User: The target is Chromosome 2 open reading frame 76, from Theria: MSSEKATITVRLIRSFEHRNFKPLVYHGVNLDQTVKEFIVFLKKDVPLRTGLPPPFKHYKYDKMKIIHQAHKSKTNELVLSLEDDDRLLLKEDWTMKAAGVANETEIAFFCEEDYKNYKANPVSSW

The starting binder is a nanobody, numbered sequentially: QVQLQESGGGLVQAGGSLRLSCAASGSISSLFYAGWYRQAPGKEREFVATILRSGSTFYADSVKGRFTISRDNAKNTVYLQMNSLKPEDTAVYYCAVDTSGSAEFNEEDFYWGQGTQVTVSS

Here is the predicted structure of the unmutated complex.
Amino acid sequence: MSSEKATITVRLIRSFEHRNFKPLVYHGVNLDQTVKEFIVFLKKDVPLRTGLPPPFKHYKYDKMKIIHQAHKSKTNELVLSLEDDDRLLLKEDWTMKAAGVANETEIAFFCEEDYKNYKANPVSSW
Amino acid sequence: QVQLQESGGGLVQAGGSLRLSCAASGSISSLFYAGWYRQAPGKEREFVATILRSGSTFYADSVKGRFTISRDNAKNTVYLQMNSLKPEDTAVYYCAVDTSGSAEFNEEDFYWGQGTQVTVSS
């Protein structure tokens, strides 16, 4: 079966408040696979990477959201836009393609609980 | 307890092919996550290829189109077919498997092979 393959940048977000994030690049990602399958892959691969600091390896990532280039608002200062969750949060049962992922897409990978807490009180700390 | 037996490494000229195998044995219900990683002297270990229980595969850009990962679930064995080998592919290749049946990473159910040397001469 033919598959679409893409280069995907995954932004691991460990802290929204402290802007702790690290990008990882994955090539040849099959967009016909489900978001759930990609999450499983990442949960297994991230702890195994030698180039990541330990806090990034052990953090509990469970949610993905598409990152759009922000160029007009205060949300440009955030590691991830707090807007458009119903459009940009990836639904696990959908294929990557159906969820809106394409070649060169950047996707945030983060802890849902931390995201919800941050949205309720978005205070940036350094 | 799970044991991993890697094989198939060796010396090959550039442009050649090798097939690595990683056979898992012991107290195993299934291979949930299986993959290959490699480490060249003086470099960090890097991701090469992964295959999930579902059959979904993922590859590093440096090997895309040249390497193919596959699995035989009946034998609990994962393979890495390496074609069009380049001197840059020279490394110790490690099999990595997770037998947990869970999407979460769990050190207790995760295993590394001993490593097999692949050397590609120019």

Advisor: None of these binders has been made or tested, so all structures and binding effects are predictions.

User: Binder S56 hydrogen-bonds to target E37, and binder A103 rests on target V40. Should I expect S56N/A103E to leave binding intact, or change it?

Advisor: Change it for the better, the prediction says, making this the running best. N56 keeps that bond, adds one to target N30 and touches target Q33. E103 keeps its packing and forms a salt bridge with target K36. Either new polar pairing could explain the gain.

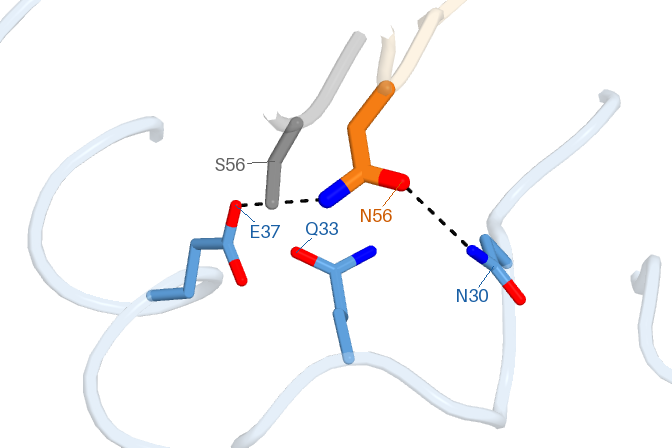
S56N, with the old side chain gray, the new one orange, and target N30, Q33 and E37 blue. Throughout, dashed lines are the polar contacts of just the one model drawn; the text goes by what most predictions agree on, which may be fewer bonds.

User: Binder Y33 touches target F41, K44 and L48 and hydrogen-bonds to D45. Binder F58 lies against target V29, Q33, F38 and F41. How does Y33P/F58Y change affinity?

Advisor: It is predicted to lower it sharply, and no reliable complex emerges. Proline removes an aromatic ring and may distort CDR1, though this candidate cannot separate the mutations.

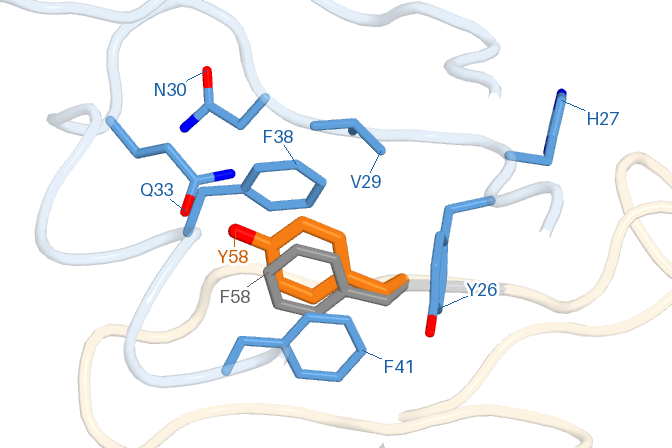
F58Y overlaid on the earlier pose, near target V29, Q33, F38 and F41.

User: Binder L52, in CDR2, leans on target F41. Gain, loss or no change from L52H?

Advisor: A large predicted loss, with no dependable placement. A polar ring may suit this spot less than leucine does.

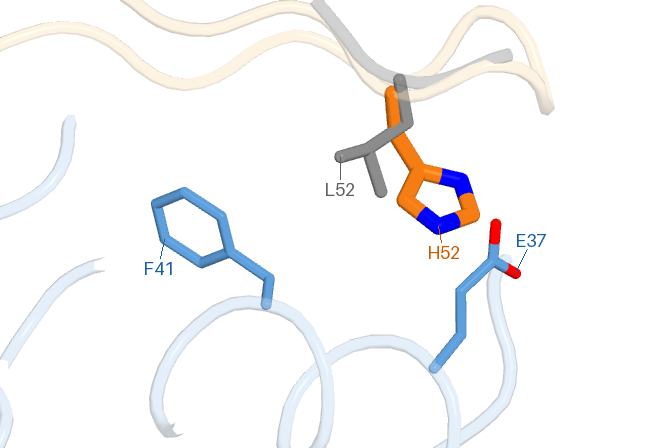
L52H overlaid on the earlier pose, near target E37 and F41.

User: Binder F58 covers the patch around target F38. In CDR3, F105 touches target P47 and L48, and F110 also meets target L48. Is it true that F58E/F105D/F110S would leave binding unaffected?

Advisor: No, predicted binding drops steeply, and the docking becomes uncertain. Charged and polar replacements probably cover both hydrophobic patches poorly.

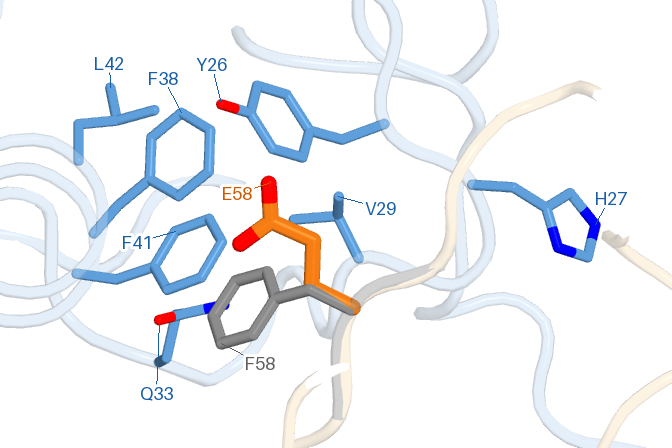
F58E overlaid on the earlier pose, near target V29, F38 and F41.

User: Rate F58W, which enlarges the binder ring lying on target V29, Q33, F38 and F41.

Advisor: Harmful, by prediction. Tryptophan keeps target Q33 and F41 but loses V29 and F38, suggesting it is too bulky to settle in equally well.

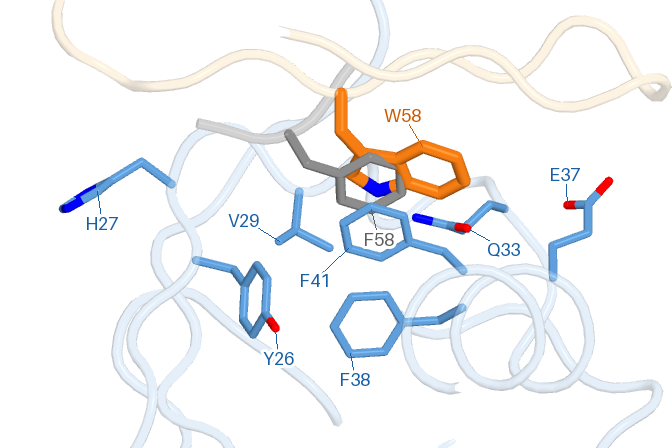
F58W beside target V29, Q33, F38 and F41.

User: Binder D98, in CDR3, forms a salt bridge with target K44. Should I expect D98F to preserve binding, or change it?

Advisor: Expect a large change for the better, and this becomes the running best. F98 lies against target K44 without the salt bridge, while binder F32 loses its hold on target V40 and K44. Covering lysine's hydrocarbon stem may be worth more than pairing with its charge, since burying aspartate means stripping away its water.

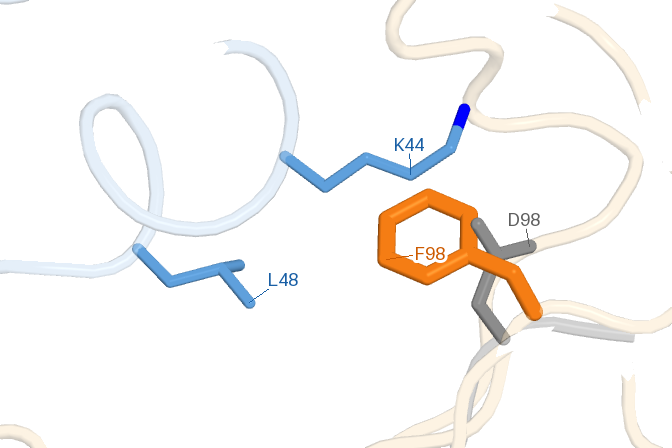
D98F beside target K44 and L48.

User: Binder L31 has no lasting contact, F58 sits on the patch around target F38, and binder F110 touches target L48. How does L31I/F58Y/F110V change affinity?

Advisor: It raises predicted affinity, and all three mutations join the running best. I31 stays unengaged, and V110 still reaches target L48. Y58 loses target V29 but keeps F38 and F41 and hydrogen-bonds to Q33. That bond may help, though its share is not isolated. Proline now looks the likelier problem in Y33P/F58Y.

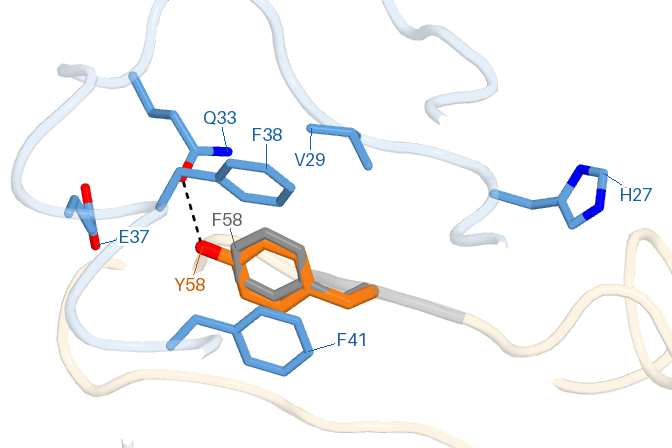
F58Y beside target Q33, F38 and F41.

User: Gain, loss or no change from Y58D, which replaces that binder ring on target Q33, F38 and F41?

Advisor: A heavy loss is predicted, with no convincing binding mode. Aspartate is probably too short and too charged for this aromatic patch.

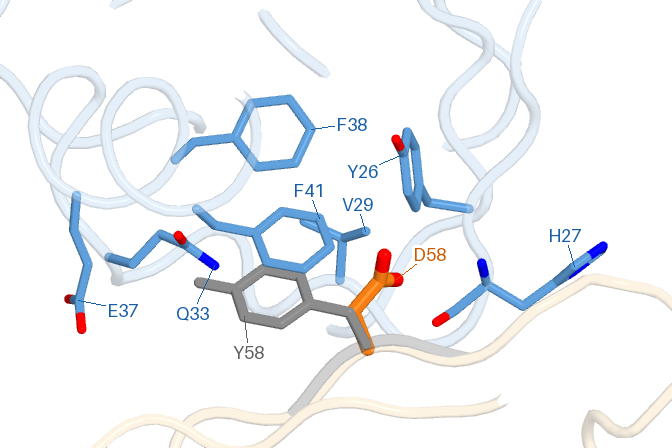
Y58D overlaid on the earlier pose, near target Q33, F38 and F41.

User: Binder F32 again touches target V40 and K44, binder T57 grazes target K5, G28 and V29, and binder Y58 covers the aromatic patch. Is it true that F32W/T57L/Y58L would leave binding unaffected?

Advisor: No, computed binding falls greatly, and the placement is unreliable. Losing the ring at 58 is a plausible cause, but the other mutations may contribute.

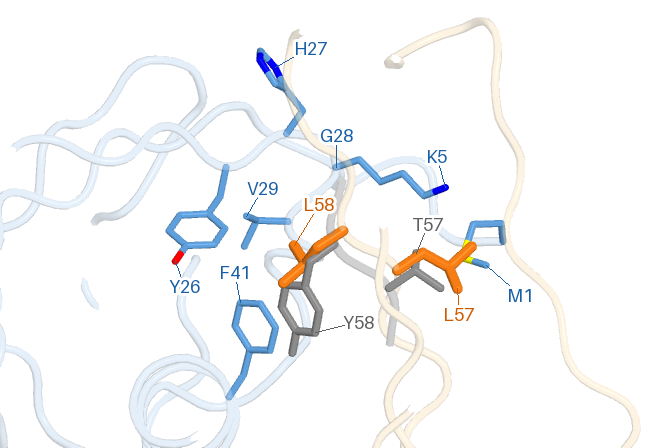
Y58L and T57L, with target K5, G28, V29 and F41.

User: Binder F32 and Y33 together cover target V40, F41 and K44, and binder T50 also touches target F41. Rate F32I/Y33F/T50E.

Advisor: Very harmful, as modelled, with no settled complex. I suspect the charge placed against target F41, although its effect is not separated out.

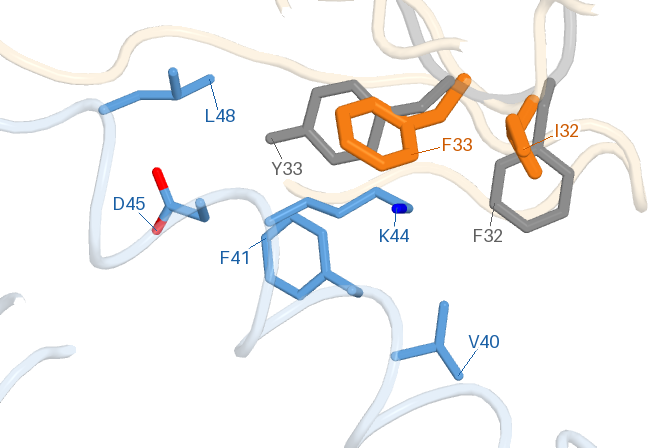
Y33F and F32I overlaid on the earlier pose, near target V40, F41 and K44.

User: Binder L52 now touches target E37. Binder N56 hydrogen-bonds to target N30 and E37, as the backbone of binder S102 does to target K44. Should I expect L52K/N56H/S102W to leave binding intact?

Advisor: Expect it to become much worse. No trustworthy arrangement appears, even with a lysine that might have paired with target E37. Disturbed CDR2 hydrogen bonds or tryptophan's bulk could be responsible.

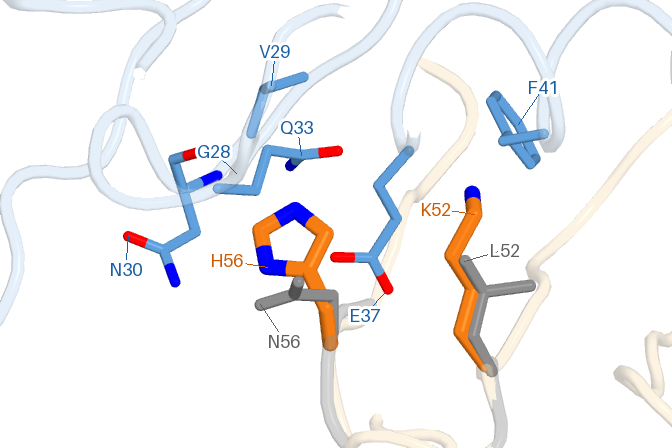
L52K and N56H overlaid on the earlier pose, near target N30, Q33 and E37.

User: Binder T50 sits against target F41. How does T50Y change affinity?

Advisor: It lowers predicted affinity greatly, leaving the binder's position uncertain. Tyrosine probably overfills a space that suits the small threonine.

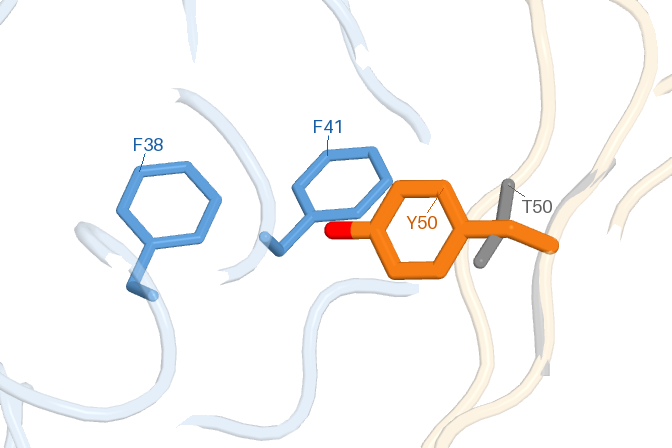
T50Y overlaid on the earlier pose, near target F38 and F41.

User: Binder L52 contacts target E37, while binder Y59 rests on target H27 and shares a backbone hydrogen bond with it. Gain, loss or no change from L52N/Y59A?

Advisor: A large computed loss. The binder docks differently, with N52 just brushing target H18 and A59 making no stable contact. The original side chains may help hold CDR2 in place.

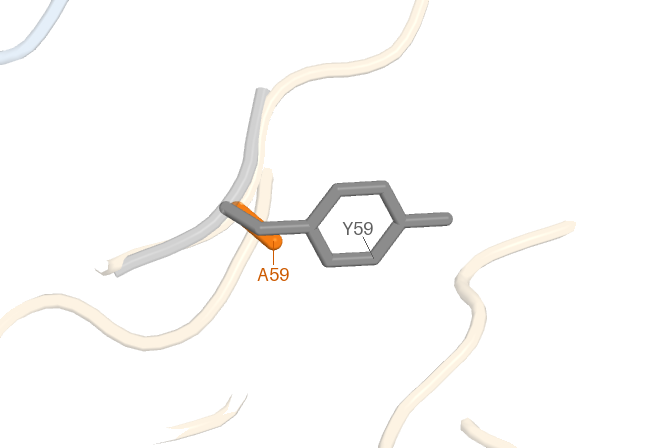
Y59A, with the old binder overlaid on the new pose and no target residue close enough to draw.

User: Binder F32 and Y33 cover target V40, F41 and K44, and binder F105 covers target P47 and L48. Is it true that F32L/Y33S/F105L would leave binding unaffected?

Advisor: No, binding is expected to drop severely, and no clear docking remains. Removing these rings together probably leaves too little packing along the target's helical face.

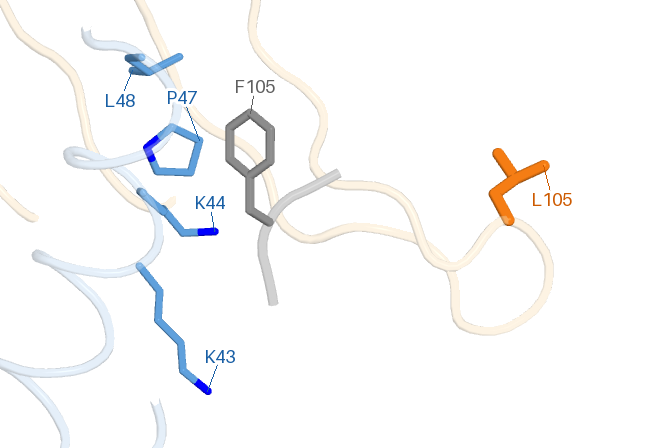
F105L overlaid on the earlier pose, near target P47 and L48.

User: Rate F32H/Y33F, where binder F32 meets target V40 and K44, and binder Y33 meets target F41 and K44.

Advisor: Neutral, by prediction, so the running best stands. H32 makes no persistent contact, while F33 keeps target F41 and K44 and adds L48. This suggests that the packing of F32 and the hydroxyl of Y33 are dispensable, unless the effects offset each other.

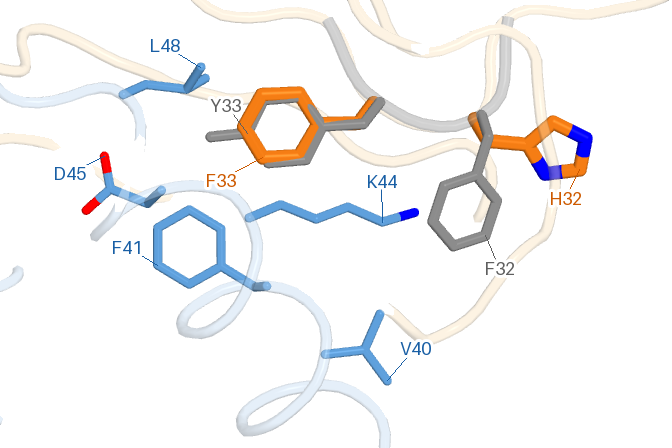
Y33F and F32H beside target V40, F41, K44 and L48.

User: Binder Y33 touches target F41 and K44, binder N56 bonds to target N30 and E37, and binder S100 skims target K44. Should I expect Y33F/N56L/S100A to change binding?

Advisor: Yes, the prediction is far worse, with no well-defined complex. Since Y33F is tolerated alongside F32H and S100 makes little contact, the likeliest cause is that leucine cannot make N56's hydrogen bonds.

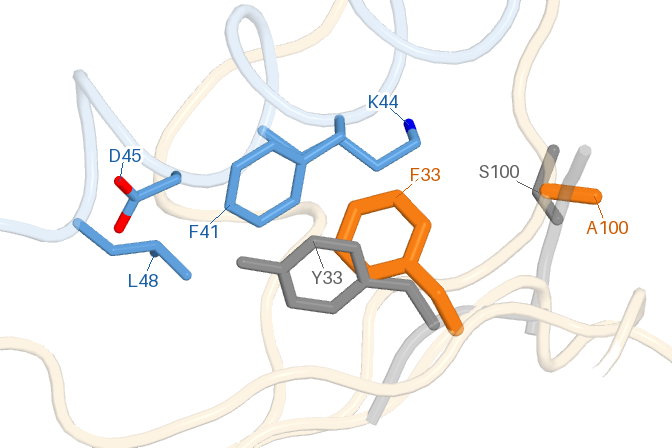
Y33F and S100A overlaid on the earlier pose, near target F41, K44 and L48.

User: Binder N56 bonds to target N30 and E37, binder Y58 bonds to target Q33, and binder F98 lies on target K44 and L48. How does N56Y/Y58F/F98E change affinity?

Advisor: It lowers modelled affinity sharply. Y56 touches target N30 and Q33 without hydrogen bonds, and binder S54 loses its bond to target E37. F58 gives up its bond but regains target V29. E98 forms a salt bridge with target K44 and loses L48. The bridge apparently cannot repay the lost hydrogen bonds and packing.

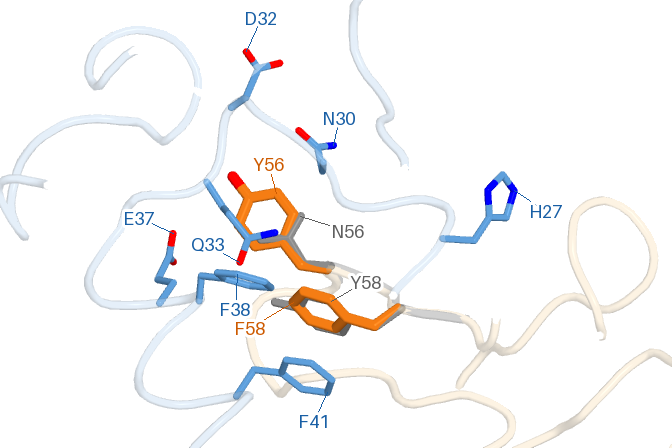
Y58F and N56Y beside target N30, Q33, E37 and F38.

User: Which candidate is best overall?

Advisor: The one carrying L31I/S56N/F58Y/D98F/A103E/F110V has a confidently modelled interface and is predicted to bind far better than the start: QVQLQESGGGLVQAGGSLRLSCAASGSISSIFYAGWYRQAPGKEREFVATILRSGNTYYADSVKGRFTISRDNAKNTVYLQMNSLKPEDTAVYYCAVFTSGSEEFNEEDVYWGQGTQVTVSS

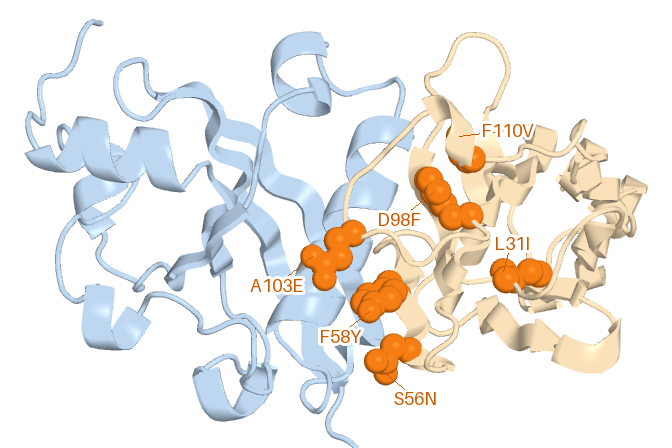
The whole final complex, with the target pale blue, the binder pale orange and the mutated side chains as orange spheres.

User: What does this target want from a binder?

Advisor: The predictions favor hydrophobic cover over its helical face, with polar partners around the edge. The clearest gain is phenylalanine in place of aspartate at binder 98, against target K44. Binder Y37, F105, V110 and W112 surround target L48. Around target F41, the predictions favor tyrosine or phenylalanine at binder 58 and 33, and a small threonine at 50. At the edge, they favor leucine at 52, asparagine at 56 for target N30 and E37, and glutamate at 103 for target K36, though the last two gain only as a pair here.

They argue against aspartate or tryptophan at binder 58, tyrosine at 50 and histidine at 52. Less directly, they discourage giving up the hydrogen bonds at 56, removing the aromatic ring at 33, or placing polar side chains against target P47 and L48.